Designing an antibody Fv against a Eubacteriales acyl-CoA thioesterase

The target is an acyl-CoA thioesterase from Eubacteriales, possibly one domain of a larger protein. The site is mostly a surface of strands and their connecting loops, bordered by the N-terminal helix.

Target sequence: MRTLEEVKEFFQNDVYATGTTGIEILEARPGYAKVSLSIDERHMNAANRVMGAVYYTMADFAFAVANNYDMEEAVTVTLSSQISFLSAAKGNRLFAEARVLKEGYGTTFYTVEVMDELGTQIAMVSSSGYRMHRT

Starting design: VH: QVQLQESGPGLVKPSETLSLTCAVSGYSINKDSRWGWIRQPPGKGLEWIGSIYLTEFAYYNPSLKSRVTISVDTSKNQFSLKLSSVTAADTAVYYCAGSRFGEGPFANWGQGTLVTVSS VL: QSVLTQPPSVSAAPGQKVTISCSGSSSVKLSSLFSWYQQLPGTAPKKLIYDNKYRPSGIPDRFSGSKSGTSATLGITGLQTGDEADYYCGTDLTFGRWVFGGGTKLEIK

A model of the two together, with the target as the first chain:
């Protein structure tokens, strides 16, 4: 089982998620991940609202962390995602929580919830992935 | 190994505030972990009181949330519970519990401390 | 009306197997992840199963977990007298909330 430091070291190479967007990993284990983000000016659109792409970036990163936490056997890539935007953020800190629904040899299916620290349900994401097994 | 130990008064008078501290050893409390309090009235089941994330974001059992505060003191490697306006119904064994990175929910528990609410 | 419902007790003989159910109410999601905790008499709870089916290090494989829909099941085979304990299921709800089931007392006869 990888340590928090090993997981953060690996995923810091996901520069768009961890650097540009500023997403932090809170929890990671097989089939589960939780990430967070402090909202700042980088995330705002011209109407002074959080861009929808920020929520998707958090959800896709959480999906990647949950699937690629320990990549000894395979690397998982996203095949498709559908995001439903349910409410605007009311707080200043976002969370995304990825949970596995089904795993097969070649495919995996997850849900990801996006919420703020106040409990606002901001977005729901359904994601599927392809497991590229190492030979 | 991670060890958790509850401390605080075993007897609290009605209407006063129950105050407990959990000392964590073998692991430094950090923003990547979840720590919480669970209680068990004598002869009854487990009741989750609340949890704290990122050392600052606390979530509470809705039935208790108006009376409960959980906080972290990272300099002492401790987290605490305050439960205000107690009654006899708050008599229970109080456990602290939490997890290191990757362990899943409530992997490590303290021994528990009995708190009795009585005149 | 608890969010997680468990039978109050189950019993079995040494060497047999038993299952303990945990039925989720409508507030439990299909994606919910269940944990199971053993509480031996006079002791603190100990985690047996997390994320529906995984065992922490040191938990023997005669303890197993499974999930169907919003319900979870703990299986124990090769029952030993030391397994006599209370067993609790638990899961995360929305907004960082947690819930335990009411507990099941396992009696070994």
């Amino acid at each position: 089982m990888r340590t928090l430091e090993e997981v953060k070291e690996f995923f810091q190479n996901d520069v768009y998620a961890t650097g540009t967007t500023g997403i932090e990993i809170l929890e990671a284990r097989p089939g589960y991940a939780k990430v967070s983000l402090s909202i700042d000016e980088r995330h705002m659109n011209a109407a002074n609202r959080v861009m929808g792409a920020v929520y998707y970036t958090m959800a896709d990163f959480a999906f990647a962390v949950a699937n690629n936490y320990d990549m000894e056997e395979a690397v998982t890539v996203t095949l498709s995602s559908q995001i439903s935007f349910l409410s605007a953020a009311k707080g200043n800190r976002l969370f995304a929580e990825a949970r596995v629904l089904k795993e097969g040899y070649g495919t995996t299916f997850y849900t990801v919830e996006v919420m703020d620290e106040l409990g606002t349900q901001i977005a729901m994401v359904s994601s599927s992935g392809y497991r590229m097994h190492r030979t | 190994q991670v060890q958790l130990q509850e401390s605080g008064p075993g007897l609290v008078k009605p209407s006063e505030t129950l105050s407990l501290t959990c000392a964590v050893s073998g692991y430094s409390i950090n923003k990547d972990s979840r720590w919480g309090w669970i209680r068990q009235p004598p002869g009854k089941g487990l009741e989750w009181i609340g949890s704290i994330y990122l050392t600052e974001f606390a979530y509470y059992n809705p039935s208790l949330k108006s009376r409960v505060t959980i906080s972290v003191d990272t300099s002492k490697n401790q987290f605490s519970l305050k439960l205000s306006s107690v009654t006899a119904a708050d008599t229970a064994v109080y456990y602290c519990a939490g997890s290191r990175f990757g362990e899943g929910p409530f992997a490590n528990w303290g021994q528990g401390t009995l708190v009795t609410v009585s005149s | 009306q608890s969010v997680l419902t468990q039978p109050p007790s189950v019993s079995a003989a040494p060497g047999q197997k038993v299952t303990i159910s945990c039925s989720g109410s409508s507030s439990v999601k299909l994606s919910s992840l269940f944990s199971w905790y053993q509480q031996l008499p006079g002791t603190a709870p100990k985690k047996l199963i997390y994320d529906n089916k995984y065992r922490p290090s040191g938990i023997p494989d005669r303890f197993s977990g499974s999930k169907s829909g919003t319900s979870a099941t703990l299986g124990i085979t090769g029952l030993q007298t030391g397994d006599e304990a209370d067993y609790y299921c638990g899961t995360d709800l929305t907004f960082g909330r947690w819930v335990f089931g009411g507990g099941t007392k396992l009696e070994i006869k």

Residues are numbered sequentially along each chain, not by an antibody scheme, and binder residues are marked VH or VL. Every structure here, like every gain or loss of binding, is a computed estimate rather than a measurement. The starting design is our first running best.

1. VL D92 lies near the like charge of target E97, and VL T94 has no steady contact. Tell me whether VL D92W + T94H affects how the binder binds the target. It seems to: predicted binding weakens greatly. The design cannot be placed reliably, so its contacts offer no explanation. Two new rings may be too bulky for CDR-L3, whatever is gained by removing the charge. We keep the starting design.

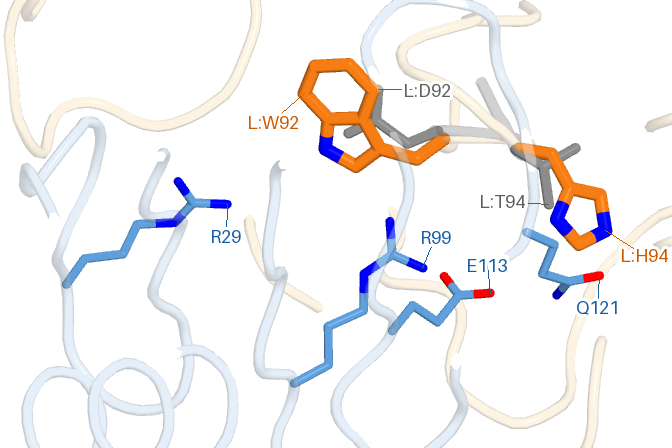
VL D92W + T94H overlaid on the earlier pose near target R99 and E113, with old side chains gray, new ones orange and target residues blue. The close-ups each come from a single predicted structure, whose polar contacts are dashed; the text follows the consensus of the predictions, so the two can differ.

2. VL T94 has no lasting partner, and VL F95 only grazes target M115. True or false: VL T94R + F95N would cost the binder some of its binding. True, much is predicted to be lost, and no dependable pose emerges. The aromatic ring may matter more than its light contact suggests, but the new arginine could equally be responsible.

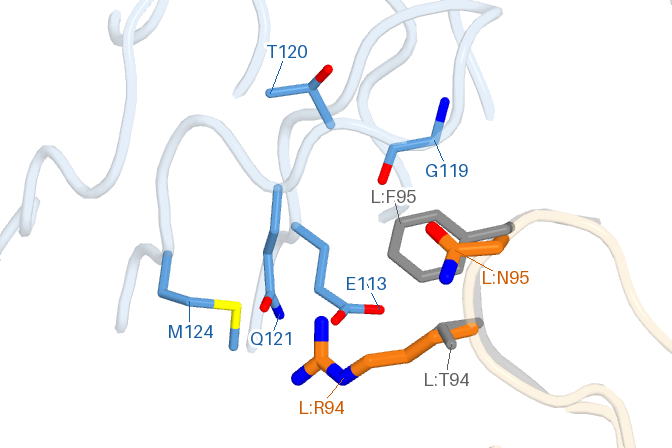
VL T94R + F95N overlaid on the earlier pose, with target E113, Q121 and M124.

3. VH L54 rests against target L26, R93 and F95, while VH G102 brushes target M1, A28 and R29. What verdict describes the predicted binding consequence of VH L54D + G102S? Decline. It is a steep one, with the pose left uncertain. Aspartate is plausibly a poor neighbour for the greasy target L26 and F95, though the serine may contribute.

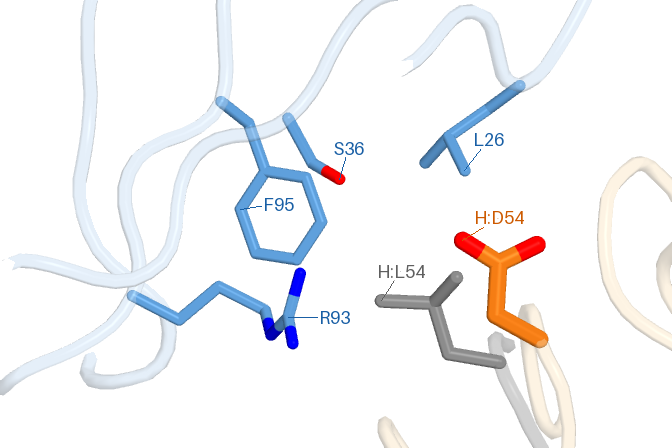
VH L54D overlaid on the earlier pose, with target L26, R93 and F95.

4. VH G102 lies in CDR-H3, in light contact with target M1, A28 and R29. Is the VH G102I variant going to bind the target worse? Yes, far worse by prediction, with no trustworthy placement. Both replacements of this glycine fare badly, here with no second edit, which suggests a tight space or a backbone shape that needs glycine.

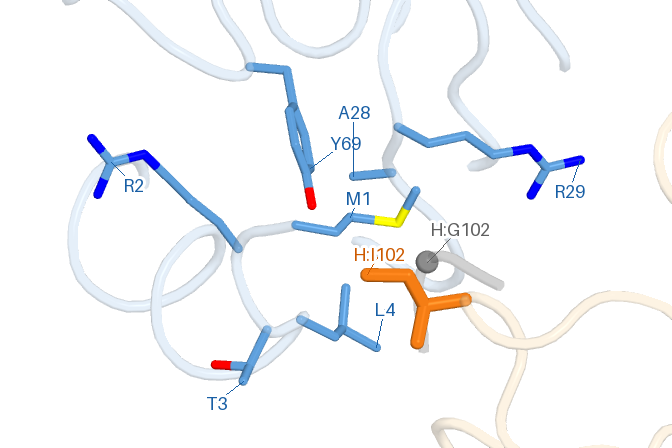
VH G102I, with target M1, A28 and R29.

5. VL L33, in CDR-L1, leans on target Y32. What does VL L33M do to binding? It enhances predicted binding. Methionine keeps target Y32 and also reaches target R99, while VL D92 no longer sits close to target E97. A longer nonpolar side chain probably helps by spanning the tyrosine ring and the arginine's hydrocarbon stem. This becomes the running best.

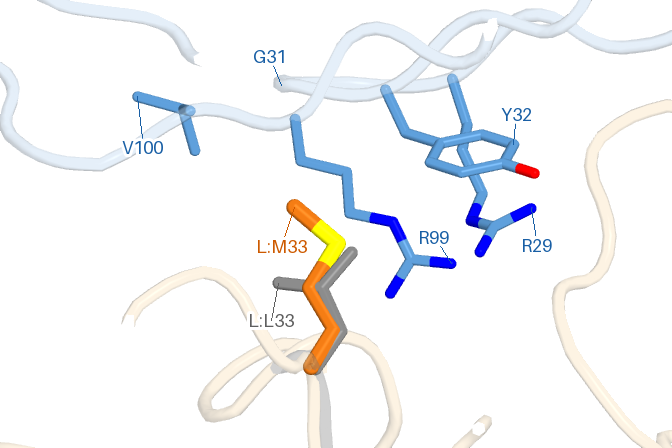
VL L33M, with target Y32 and R99.

6. VH P105 skims target R29, and VL D51 lies against that same arginine in a salt bridge. Tell me whether VH P105T + VL D51A affects binding. It seems to: modelled binding drops sharply, and the pose is unresolved. Alanine cannot form the salt bridge, and losing proline may loosen CDR-H3; we cannot separate the two.

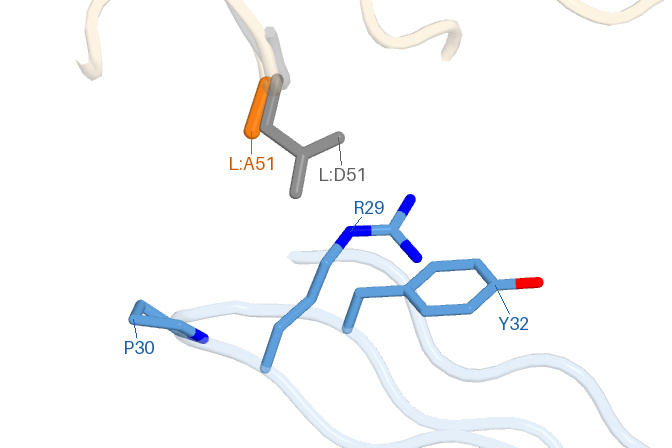
VL D51A overlaid on the earlier pose, with target R29, P30 and Y32.

7. VH F57 covers target R93, F95 and E117, and VH G104 just reaches target R29. True or false: VH F57V + G104L would cost some binding. True, the predicted loss is large, and no reliable complex results. Valine probably cannot cover what the ring does, and leucine may crowd CDR-H3.

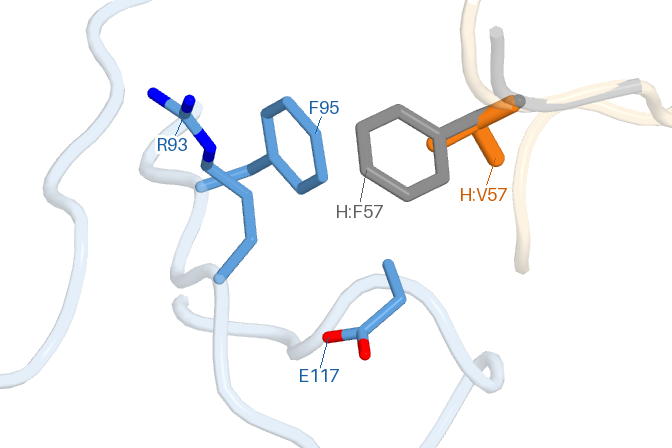
VH F57V overlaid on the earlier pose, with target R93, F95 and E117.

8. VH R34 has no steady target contact, and VH Y53 grazes target K34. What is the predicted consequence of VH R34Y + Y53L? Improvement. VH L53 now nestles against target F95, while VH Y34 still has no steady partner. Elsewhere, VH G102 gains a backbone hydrogen bond to target E27, and VL D92 a salt bridge to target R99. Better nonpolar packing and a resettled interface are likely reasons, though neither edit alone can take the credit. Both enter the running best.

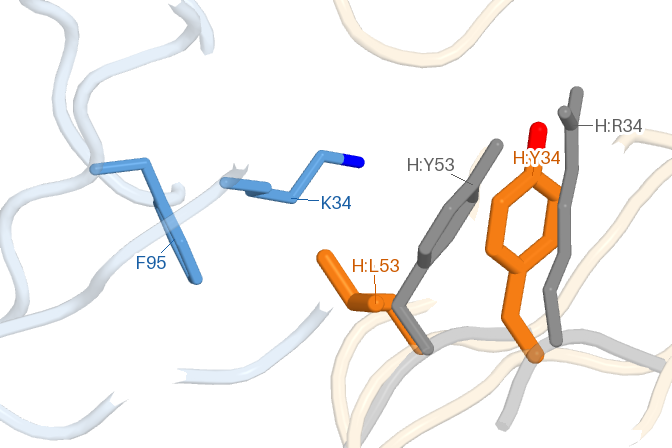
VH R34Y + Y53L, with target K34 and F95.

9. VL D51 pairs with target R29, and VL Y54 lightly touches target P30. Is VL D51E + Y54I going to bind worse? Yes, it is expected to bind much worse, and its placement is doubtful. Glutamate preserves the charge, so its extra length may spoil the geometry, or the lost tyrosine may be the cause.

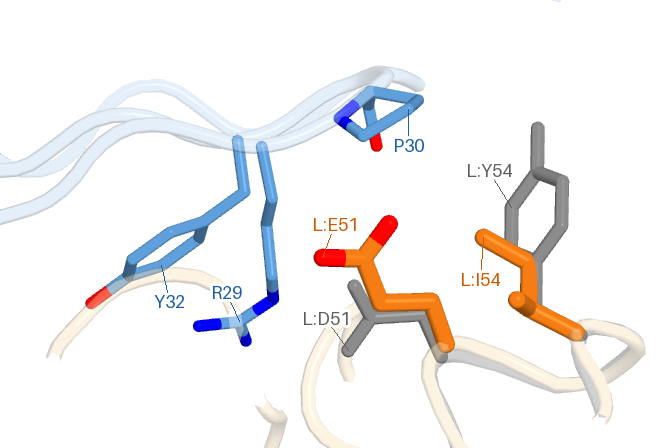
VL D51E + Y54I overlaid on the earlier pose, with target R29, P30 and Y32.

10. VH F101 sits among target T3, L4, V7, L26, E27 and A28, and VH G104 brushes target E27 and R29. What does VH F101M + G104L do to binding? It severely impairs predicted binding, leaving no credible pose. Flexible methionine may fill this pocket between helix and strand less well than a flat ring, but VH G104L was also part of an earlier large loss.

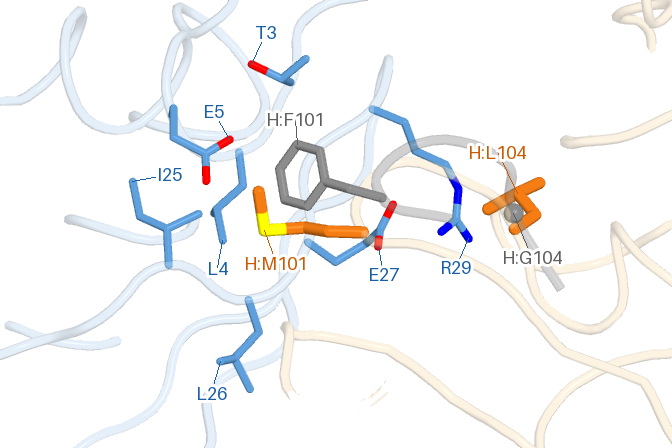
VH F101M + G104L overlaid on the earlier pose, with target L4, L26, E27 and R29.

11. VL Y50, a framework residue, grazes target R29 beside the VL D51 salt bridge. Tell me whether VL Y50F + D51N affects binding. It seems to: computed binding weakens greatly. VL N51 still lies against target R29 and hydrogen-bonds to it and to the target P30 backbone, but the salt bridge is gone, and VL F50 has no steady contact. Neutral hydrogen bonds may not replace the charge pair, though the missing hydroxyl could matter too.

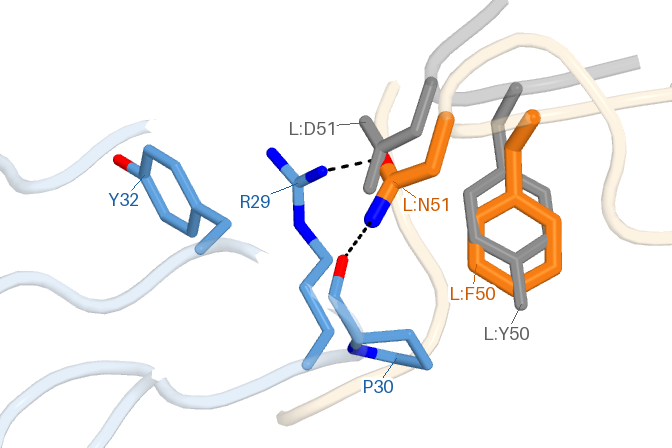
VL Y50F + D51N, with target R29 and P30.

12. VH G104 lies lightly against target E27 and R29, and VL F95 currently has no steady contact. True or false: VH G104K + VL F95L would cost some binding. True, a great deal is predicted to go, and the pose is uncertain. Every design replacing this glycine fares badly, perhaps for lack of room, but each carries a second edit.

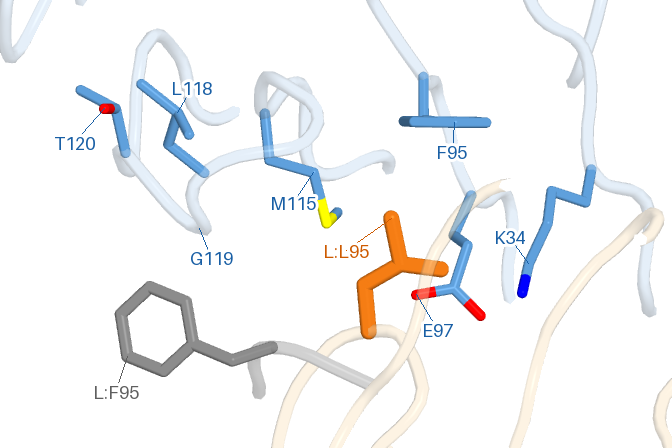
VL F95L overlaid on the earlier pose, with target K34, F95, E97 and M115.

13. VL Y50 makes only glancing contact with target R29. Which word describes the predicted consequence of VL Y50W? Decline. The fall is large, and the binder finds no convincing position. Tryptophan may be too big here, and like phenylalanine it lacks the tyrosine's hydroxyl.

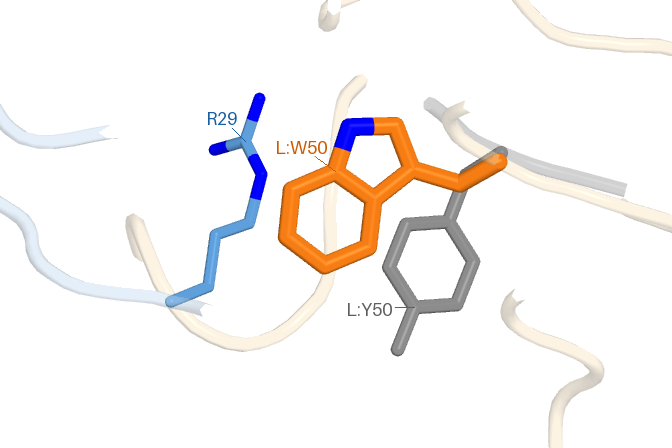
VL Y50W overlaid on the earlier pose, with target R29.

14. VH F57, in CDR-H2, lies across target R93, F95 and E117. Is VH F57H going to bind worse? Yes, much worse in the prediction, with no secure pose. Histidine is also a ring, but a smaller and more polar one. Like the valine design, this suggests a need for a broad nonpolar face.

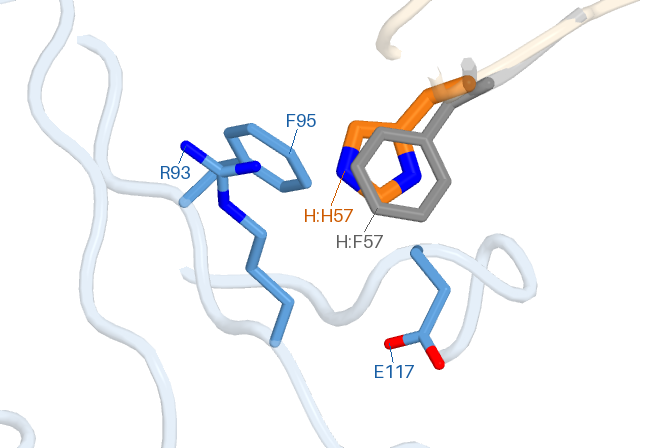
VH F57H, with target R93, F95 and E117.

15. VL S31 rests on target R99, and VL M33 on target Y32 and R99. What does VL S31T + M33F do to binding? It enhances modelled binding. VL T31 now contacts target T111, VL F33 keeps both of methionine's partners, and VH E56 gains a salt bridge to target R93. A ring plausibly spans the tyrosine and arginine well, and threonine adds a methyl for packing, but their shares are unknown. Both join the running best.

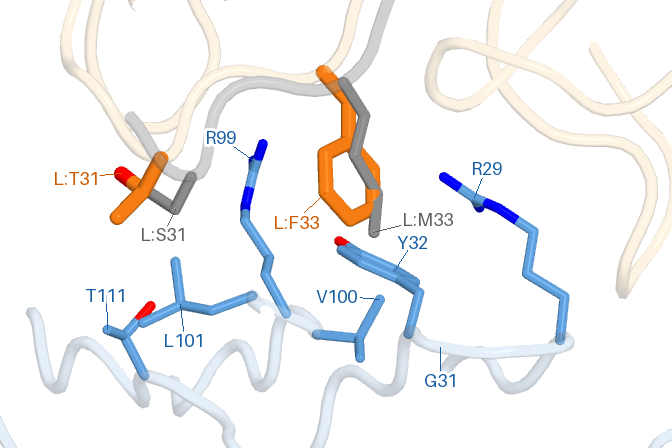
VL S31T + M33F, with target Y32, R99 and T111.

16. VH K31 brushes target L26, and VH F57 covers target R93, F95 and E117. Tell me whether VH K31D + F57R affects binding. It seems to: predicted binding falls steeply. VH D31 only grazes target L4, and VH R57 retains just target E117. VH L53 loses target F95, and the salt bridge from VH E56 to target R93 disappears. Losing the nonpolar ring again probably unsettles CDR-H2, although the charge reversal at VH 31 may contribute.

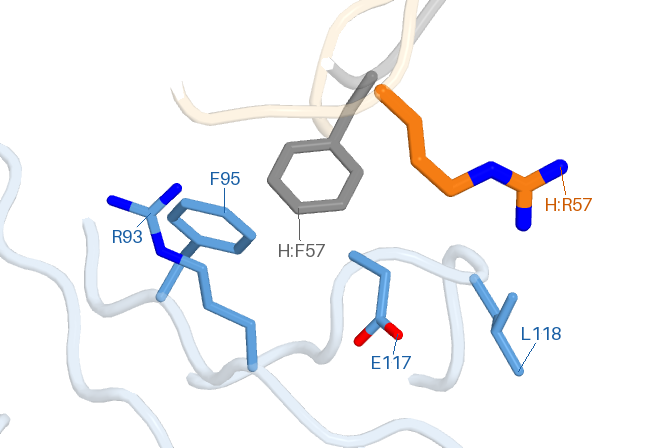
VH F57R, with target R93, F95 and E117.

The best design overall is design 15, carrying VH R34Y + Y53L and VL S31T + L33F. It is predicted to bind far better than the start, with a confidently modelled interface.

Final sequence: VH: QVQLQESGPGLVKPSETLSLTCAVSGYSINKDSYWGWIRQPPGKGLEWIGSILLTEFAYYNPSLKSRVTISVDTSKNQFSLKLSSVTAADTAVYYCAGSRFGEGPFANWGQGTLVTVSS VL: QSVLTQPPSVSAAPGQKVTISCSGSSSVKLTSFFSWYQQLPGTAPKKLIYDNKYRPSGIPDRFSGSKSGTSATLGITGLQTGDEADYYCGTDLTFGRWVFGGGTKLEIK

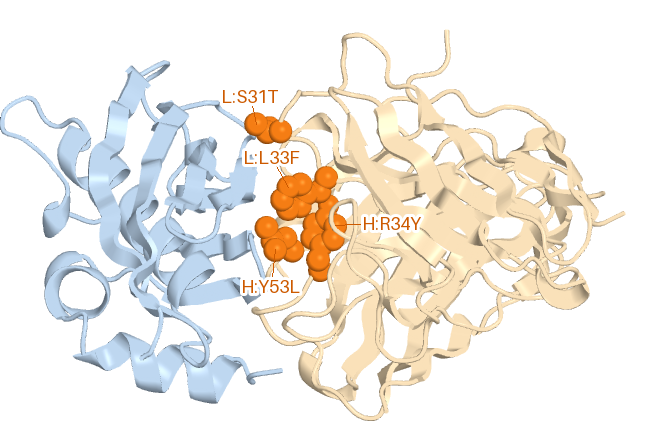
The whole final complex, with the target pale blue, the binder pale orange and side chains that differ from the start as orange spheres.

So what does this target want? The predictions favor nonpolar contact at several patches: VH F101 between the target's helix and strand, VH L53, L54 and F57 around target F95, and VL F33 across target Y32 and R99. VL T31 meets target T111, and VL F95 ends up against target K34, F95, E97 and M115.

They also favor complementary charges, with VL D51 facing target R29, VL D92 facing target R99, VH E56 facing target R93 and VL K29 facing target E113. VL Y50 supports target R29, and VH Y59 hydrogen-bonds to the target E117 backbone.

The clearest things to avoid, each predicted from a single edit, are a bulky side chain at VH G102, tryptophan at VL Y50 and a smaller, polar ring at VH F57. On the weaker evidence of paired edits, the predictions also favor leaving VH L54, F101 and G104 and VL D51 and F95 as they are.